Researcher: The target is a cupin type-2 domain-containing protein from Actinomycetes.

Target sequence: MPSALPTYGRTMTPLLRTAVATLAAAAALLTPLAMSSATANATPSSGISAISLAKADIPADLLPFVPDGVHVEVREITIAPGGTTGWHYHDGTLIGLVRQGTLTHPGSDCKPVVYRTGEIIQEPGGKANTHEGTNLGTTPVILDVLYLMPLNKPLSEDAPAPPCATATP

Starting minibinder: MTTAKRVMRFLRIFLNFLETNPAQPNSKEGQWLMEFIRSILALIEEQRRTGSKLFEFAPDDDDDDDD

Here is the predicted structure of the unmutated complex.
Amino acid sequence: MPSALPTYGRTMTPLLRTAVATLAAAAALLTPLAMSSATANATPSSGISAISLAKADIPADLLPFVPDGVHVEVREITIAPGGTTGWHYHDGTLIGLVRQGTLTHPGSDCKPVVYRTGEIIQEPGGKANTHEGTNLGTTPVILDVLYLMPLNKPLSEDAPAPPCATATP
Amino acid sequence: MTTAKRVMRFLRIFLNFLETNPAQPNSKEGQWLMEFIRSILALIEEQRRTGSKLFEFAPDDDDDDDD
């Protein structure tokens, strides 16, 4: 049980880079005239809804291998045909099950992984793992999702589409 | 079924996947994740036994589910 993985328990690169990279929201200061960095960097979701089935803030004294504590949440997510989560990343680990439909899931390299009904999705945390989920089918996609997030962090962070997903100049 | 039972069933599906997929049990990430899910299941089971309020569950949908 003391075999906590350094990758999950320390989120060394993503957590530090995320905190410093959002400090580089000074880049948002480079466009002061019209918008905040959130507006410039966000990609919208559409056709998506969610139900929170369970949540808990678990303190470290109940899970000693997670010394900073953890927010645990389980959601059912529905993506209508043609719907999308938009581009985003997580500050912790996400695990999903495709209960219905087929999810098209490109990462930051824009190469989609396709998850069909019954398949398991694992999404590591960190901005380098920016991704989106899109329903290109004709029936709803339904996901059961477990979030293992740092305390006081949102379940997801909006992100701009990666360069390969937008038209080059 | 109750929301808590639904959540536990879902978590057991993940645990079974991790335990039976040959790549997952042997990876450090897979082992850490199995320990995490086992711990969550144990905490939910303890809450059901003791009446503690660590987990907040959504209400059951239709109240059609008599166990």
């Amino acid at each position: 049980m003391p075999s906590a993985l350094p990758t999950y328990g320390r989120t060394m690169t993503p957590l530090l880079r995320t905190a410093v990279a959002t400090l580089a929201a000074a880049a948002a200061l480079l466009t002061p005239l019209a918008m905040s960095s959130a507006t410039a960097n966000a990609t919208p979701s559409s056709g998506i809804s969610a139900i929170s089935l369970a949540k808990a803030d678990i303190p470290a004294d109940l899970l000693p291998f997670v010394p900073d504590g953890v927010h645990v949440e389980v959601r059912e997510i529905t993506i209508a045909p043609g719907g999308t989560t938009g581009w985003h990343y997580h500050d912790g680990t996400l695990i999903g099950l495709v209960r219905q439909g087929t999810l098209t899931h490109p990462g930051s390299d824009c190469k989609p992984v396709v998850y069909r009904t019954g398949e398991i999705i694992q999404e590591p945390g960190g901005k380098a793992n920016t991704h989106e989920g899109t329903n290109l089918g004709t029936t709803p996609v339904i996901l059961d999702v477990l979030y293992l997030m740092p305390l006081n962090k949102p379940l997801s962070e909006d992100a701009p589409a990666p360069p390969c997903a937008t038209a080059t100049p | 079924m109750t929301t808590a039972k639904r959540v536990m069933r879902f978590l057991r599906i993940f645990l079974n996947f991790l335990e039976t997929n040959p790549a997952q049990p042997n990876s450090k990430e897979g082992q850490w994740l199995m320990e995490f899910i086992r711990s969550i299941l144990a905490l939910i089971e303890e809450q059901r036994r003791t009446g503690s309020k660590l987990f907040e569950f959504a209400p059951d949908d239709d109240d059609d589910d008599d166990d």

Modeller: Every structure and binding outcome here is computed rather than measured.

Researcher: With the starting binder as the template, how well does it bind after Leu54Lys + Phe55Lys + Glu56Gln?

Modeller: Probably far less well, so the template stays. In the template's loop, Leu54 and Phe55 rest on target Ala56, Leu54 also meets target Leu62, and Glu56 forms a backbone hydrogen bond with target Lys55. The variant has no reliable pose. Lysines plausibly suit this nonpolar patch poorly, though no substitution is isolated.

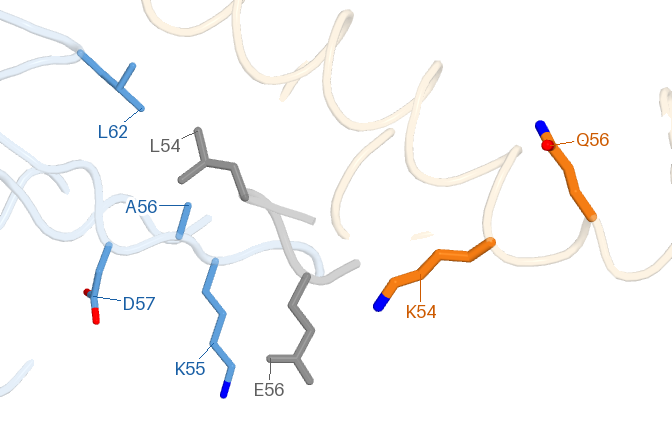
Leu54Lys and Glu56Gln overlaid on the template's pose near target Lys55, Ala56 and Leu62, with old side chains gray, new ones orange and target residues blue. The close-ups each come from a single predicted structure, whose polar contacts are dashed; some don't hold up in repeat predictions, and the text doesn't count them.

Researcher: Suppose Lys28Ala + Glu35Leu were introduced. What would happen to binding?

Modeller: Probably little change, and neither is kept. Binder Lys28 only grazes the target, so alanine has little to lose. Leu35 lies against target Phe65 as the glutamate does, suggesting that this contact needs no charge.

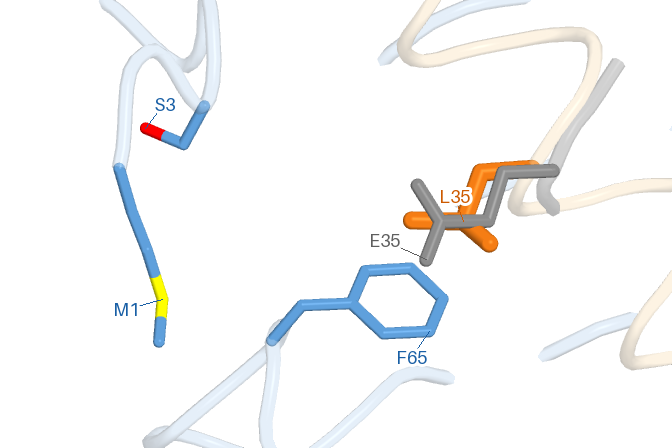
Glu35Leu with target Met1, Ser3 and Phe65.

Researcher: Would Phe10Leu + Trp32Thr + Phe55Tyr make the binder hold on more firmly?

Modeller: No, about as firmly in the prediction, so the template stands. In the first helix, Leu10 keeps target Leu97 and Asp144 but loses Val74, Val145 and Leu146. Binder Thr32 gives up the tryptophan's contacts with target Tyr8 and Phe65, while Tyr55 still covers target Ala56. A new contact between binder Leu18 and target Ile95 may offset the losses.

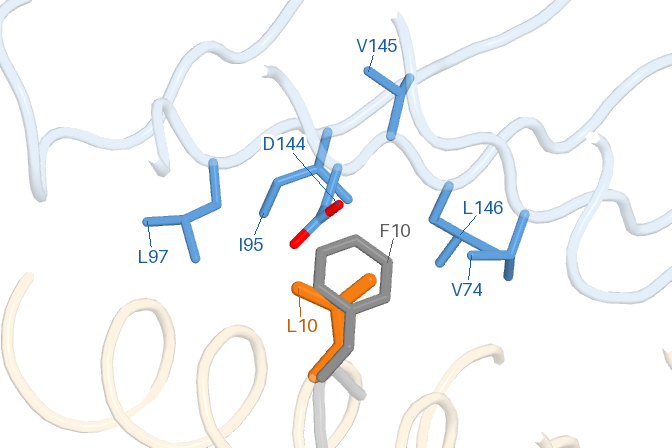
Phe10Leu with target Val74, Leu97, Asp144 and Leu146.

Researcher: Does Val7Arg + Leu54Pro weaken or strengthen the association?

Modeller: It is predicted to weaken it greatly, and is dropped. Binder Val7 normally fits against target Ala54 and Val74, but the variant finds no convincing placement. Arginine could crowd that nonpolar site, while proline could distort the loop and cost Leu54's packing. Either may be responsible.

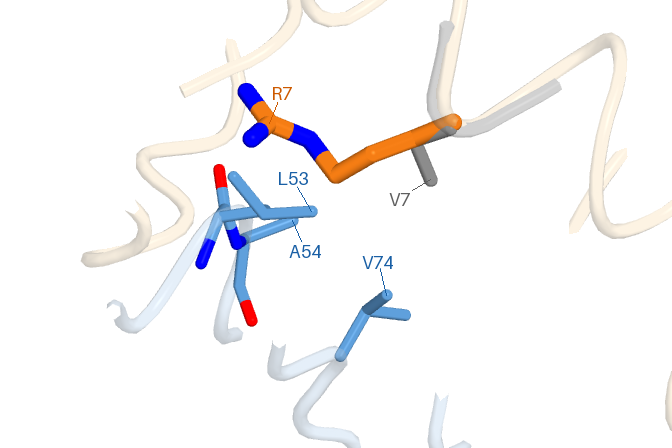
Val7Arg overlaid on the template's pose near target Leu53, Ala54 and Val74.

Researcher: Would you expect Phe14Met + Phe55Trp + Phe57Ile to help the binder engage?

Modeller: No, predicted engagement seems unaffected, and the template is unchanged. Binder Met14 keeps target Ile95, Gly96, Leu97 and Ile120 but loses Leu146. The larger Trp55 spreads from target Ala56 to Lys55, Ile58 and Val72, whereas Ile57 only brushes target Ala54, where the phenylalanine packs. Gains and losses may cancel.

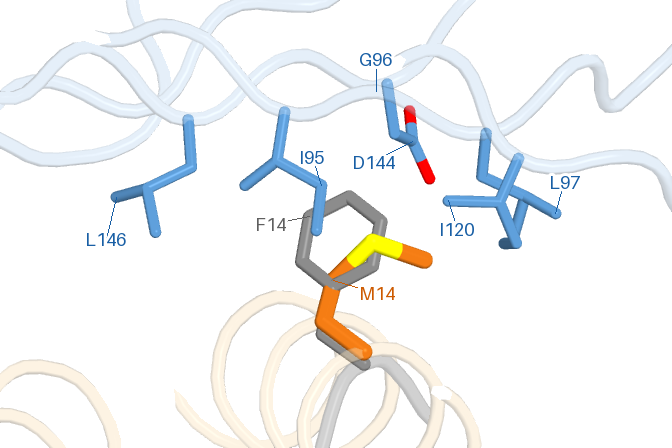
Phe14Met with target Ile95, Leu97, Ile120 and Leu146.

Researcher: Up, down or flat: how does Glu35Leu + Phe55His affect binding?

Modeller: Sharply down in the prediction, so both are discarded. Leu35 still meets target Phe65, but His55 loses target Ala56. The binder shifts, and its Val7 and Leu43 leave target Ala54 and Ile58. Since Leu35 is tolerated alongside Ala28, the smaller, more polar histidine is the likelier cause.

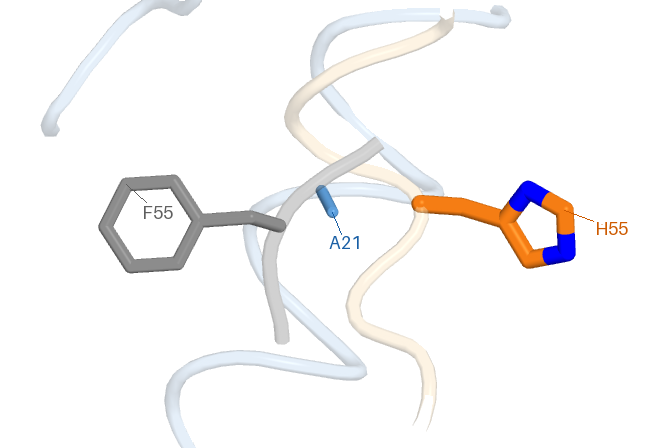
Phe55His near target Ala21, with the old binder overlaid on the new pose.

Researcher: How well does it bind after Glu29Leu + Ala58Leu?

Modeller: Probably about as well as before, so the template remains. Binder position 29 makes no lasting contact with either side chain. Leu58 preserves the packing and backbone hydrogen bond with target Leu53 and also reaches target Ile51, without evident benefit.

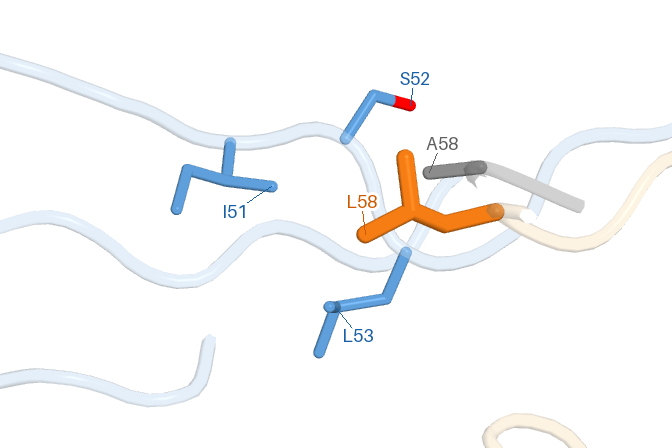
Ala58Leu with target Ile51, Ser52 and Leu53.

Researcher: Suppose we introduce Phe10Tyr + Phe55Tyr + Ala58Val. What happens?

Modeller: Binding would probably weaken greatly, so none is retained. Tyr10 hydrogen-bonds to target Arg99 and Asp144 but abandons Val74, Leu97, Val145 and Leu146. The pose moves, Tyr55 leaves target Ala56, and Val58 loses the backbone bond to target Leu53. Tyr55 is tolerated in an earlier design, so Tyr10's hydroxyl may be drawing the ring out of its nonpolar site, though Val58 could contribute.

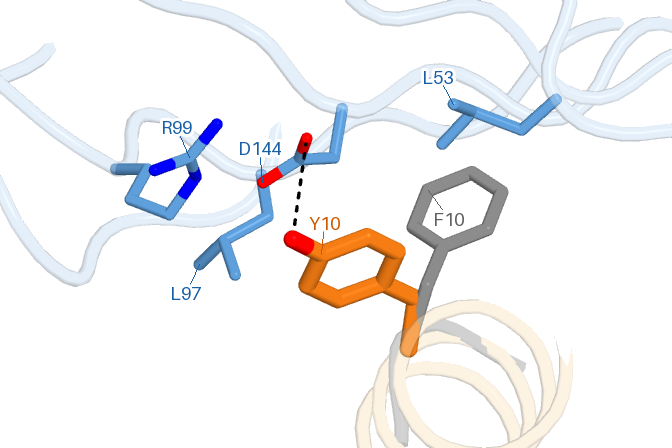
Phe10Tyr with target Leu53, Leu97, Arg99 and Asp144, the old binder overlaid on the new pose.

Researcher: Would Phe55Asp + Phe57Ile give a firmer hold?

Modeller: No, a far looser one is predicted, and the template stays. The loop loses the rings that cover target Ala56 and Ala54, and no dependable pose emerges. Ile57 is accepted alongside Trp55, which points toward aspartate, a short, charged side chain that is costly to bury.

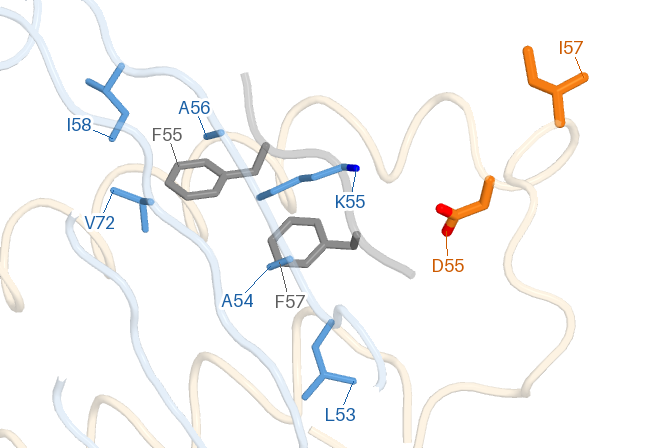
Phe55Asp and Phe57Ile overlaid on the template's pose near target Ala54, Ala56, Ile58 and Val72.

Researcher: Does Glu56Lys + Phe57Lys weaken or strengthen the association?

Modeller: It weakens it substantially in the model, so neither carries forward. Binder Lys56 keeps the backbone bond to target Lys55, but Lys57 comes off target Ala54. The neighbouring binder Ala58 loses its packing and backbone bond with target Leu53. Removing the ring at 57 in favor of a charge plausibly peels this segment away.

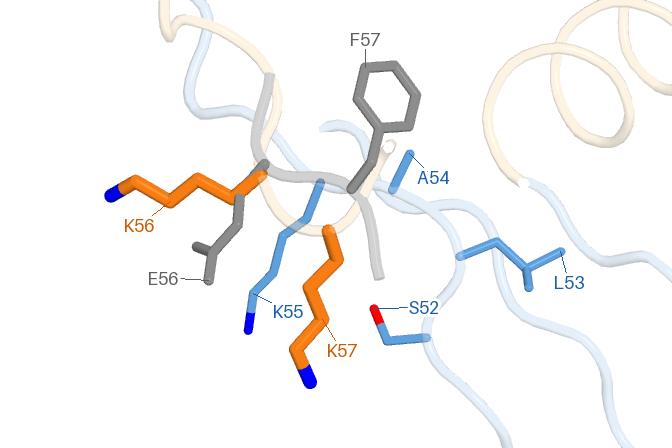
Glu56Lys and Phe57Lys with target Leu53, Ala54 and Lys55.

Researcher: Would you expect Glu29Arg + Ile37Leu + Ile40Leu to help?

Modeller: No, modelled engagement is about the same, leaving the template in place. In the third helix, Arg29 skims target Thr93, Leu37 remains marginal at target Leu146, and Leu40 takes over the isoleucine's contact with target Val72. Binder Trp32 gains a hydrogen bond to the backbone of target Phe65, while binder Leu43 and Leu54 lose packing, perhaps an even trade.

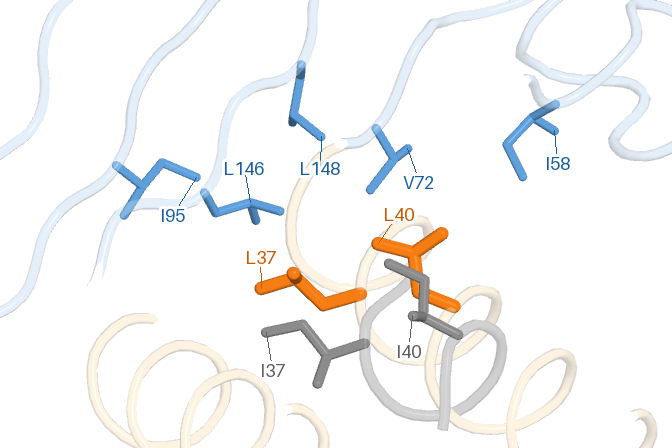
Ile40Leu and Ile37Leu with target Val72, Ile95 and Leu146.

Researcher: Up, down or flat for Gln24Leu + Glu35Arg?

Modeller: Flat, by prediction, and neither is adopted. Binder position 24 stays at the fringe of target Gln122. Arg35 lies on target Phe65 as glutamate and leucine do, probably because all offer the ring a stretch of hydrocarbon.

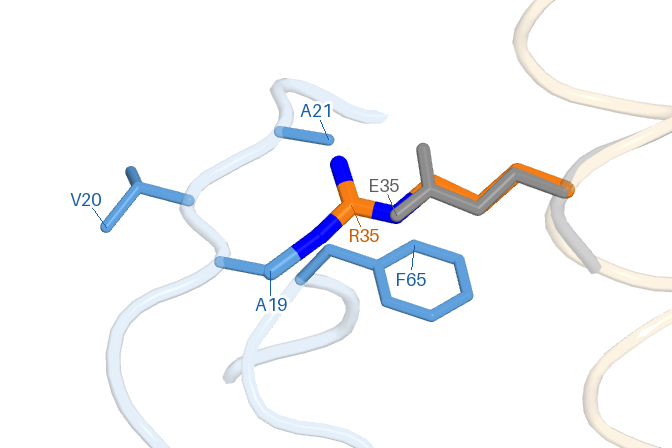
Glu35Arg with target Val20, Ala21 and Phe65, the old binder overlaid on the new pose.

Researcher: After Glu35Lys + Phe36Met, how well does it bind?

Modeller: Probably better than before, and this becomes the template. Lys35 keeps target Phe65, and Met36 keeps the phenylalanine's partners, target Leu63, Phe65, Val66, Val70 and Leu148. Binder Trp32 now reaches target Leu148 too. Flexible methionine may let this hydrophobic cluster settle more closely, but its effect cannot be separated from the lysine's.

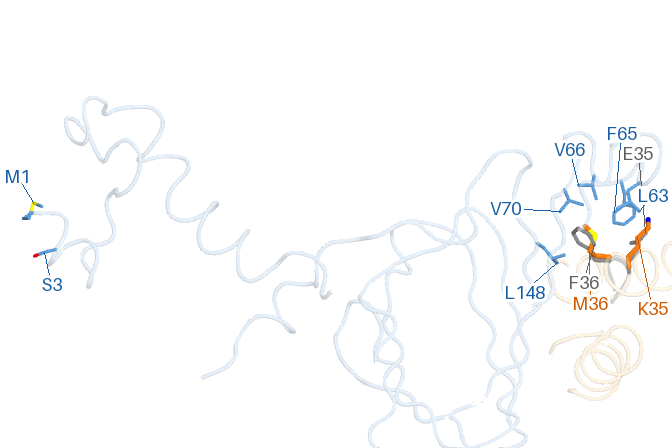
Phe36Met and Glu35Lys with target Leu63, Phe65, Val66, Val70 and Leu148.

Researcher: Suppose Gln24Lys + Glu56Asn + Ala58Met were added to that template. What would happen?

Modeller: Probably little change, so they are left out. Binder Lys24 hardly reaches target Gln122. Asn56 loses its packing against target Lys55 but retains the backbone bond. Met58, like leucine, holds target Leu53 and adds Ile51. Backbone pairing seems to matter more here than extra side-chain surface.

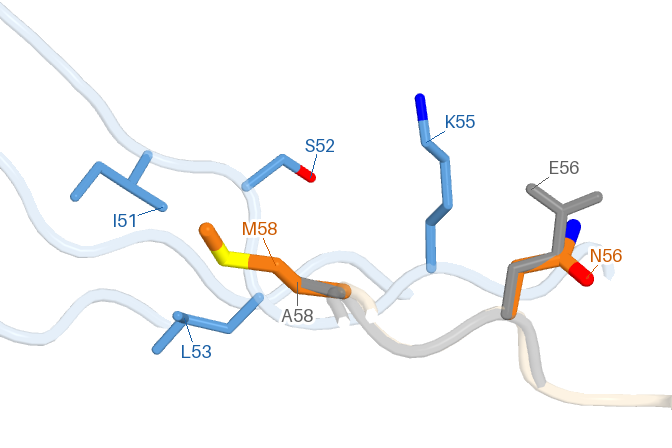
Ala58Met and Glu56Asn with target Ile51, Leu53 and Lys55, the old binder overlaid on the new pose.

Researcher: Would Arg6Lys + Ser39Arg + Glu56Lys tighten the hold?

Modeller: No, the predicted hold is about as firm, and the template stands. Binder Lys6 loses arginine's salt bridge to target Glu76 and its packing on Leu53, but also its closeness to the like-charged target Arg99. Binder Arg39 trades target Phe65 for Leu63 and a hydrogen bond to the Leu62 backbone. Lys56 again keeps its backbone bond, and its acceptance here further implicates Lys57 in the earlier loss.

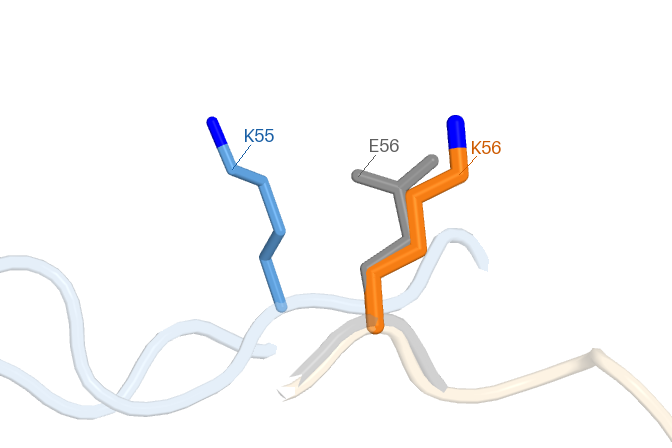
Glu56Lys with target Lys55.

Researcher: Does Phe14Asn + Leu33Asp weaken or strengthen the association?

Modeller: Neither, according to the prediction, and it is not kept. Asn14 retains target Ile95 but loses Gly96, Leu97, Ile120 and Leu146. Asp33 also stays on target Ile95 while leaving Thr93. Binder Gln24 gains a hydrogen bond to target Gln122, but the contacts do not really explain why so much nonpolar packing is dispensable.

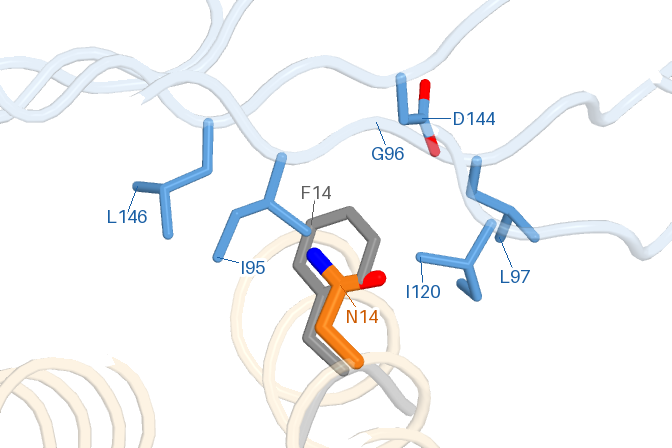
Phe14Asn with target Ile95, Leu97, Ile120 and Leu146.

Researcher: Would you expect Ile13Arg + Phe14Leu + Pro25Arg to help?

Modeller: Yes, it should improve predicted binding, and it becomes the template. Arg13 lies on target Leu97 as isoleucine does, and Arg25, like proline, makes no stable contact. Leu14 covers less than phenylalanine, keeping target Ile95 and Leu146. Binder Leu18 gains target Ile95, and Gln24 bonds to target Gln122. Both contacts also appear in designs that do not improve, so the source of the gain is uncertain.

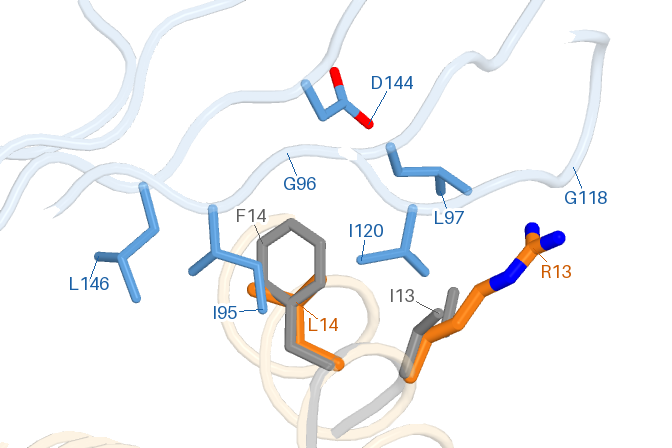
Phe14Leu and Ile13Arg with target Ile95, Leu97, Ile120 and Leu146.

Researcher: Which design is best overall?

Modeller: This last one, carrying Ile13Arg + Phe14Leu + Pro25Arg + Glu35Lys + Phe36Met. Its predicted binding is far better than the starting binder's, with a confidently modelled interface.

Final sequence: MTTAKRVMRFLRRLLNFLETNPAQRNSKEGQWLMKMIRSILALIEEQRRTGSKLFEFAPDDDDDDDD

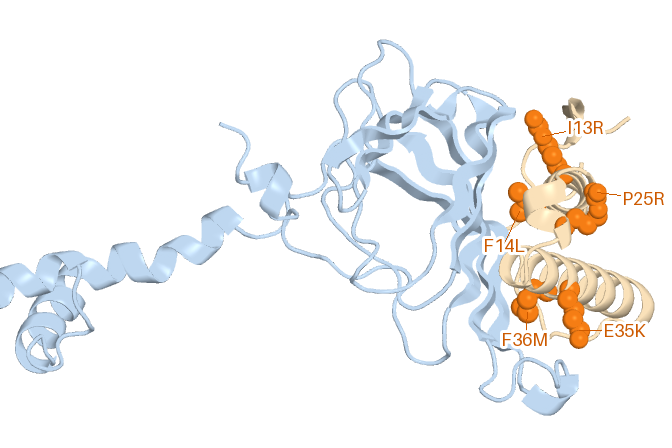
The final complex, with the target pale blue, the binder pale orange and side chains that differ from the start as orange spheres.

Researcher: What does this target want from a binder?

Modeller: The predictions favor nonpolar packing from two helices and a loop. In the binder's first helix, that means valine at 7 against target Ala54 and Val74, and phenylalanine or leucine at 10 against target Leu97. Position 14 is permissive, with leucine in the best design. In the third helix, they favor Met36 among target Leu63, Phe65, Val70 and Leu148, together with Lys35, and isoleucine or leucine at 40 on target Val72.

The loop appears least forgiving. The predictions favor Leu54, phenylalanine, tyrosine or tryptophan at 55 over target Ala56, and a hydrophobic residue at 57. Positions 56 and 58 accept several side chains as long as their backbones pair with target Lys55 and Leu53.

They disfavor designs with a charge at binder positions 7, 54, 55 or 57, proline at 54, histidine at 55 or tyrosine at 10, though each of these appears only alongside other substitutions.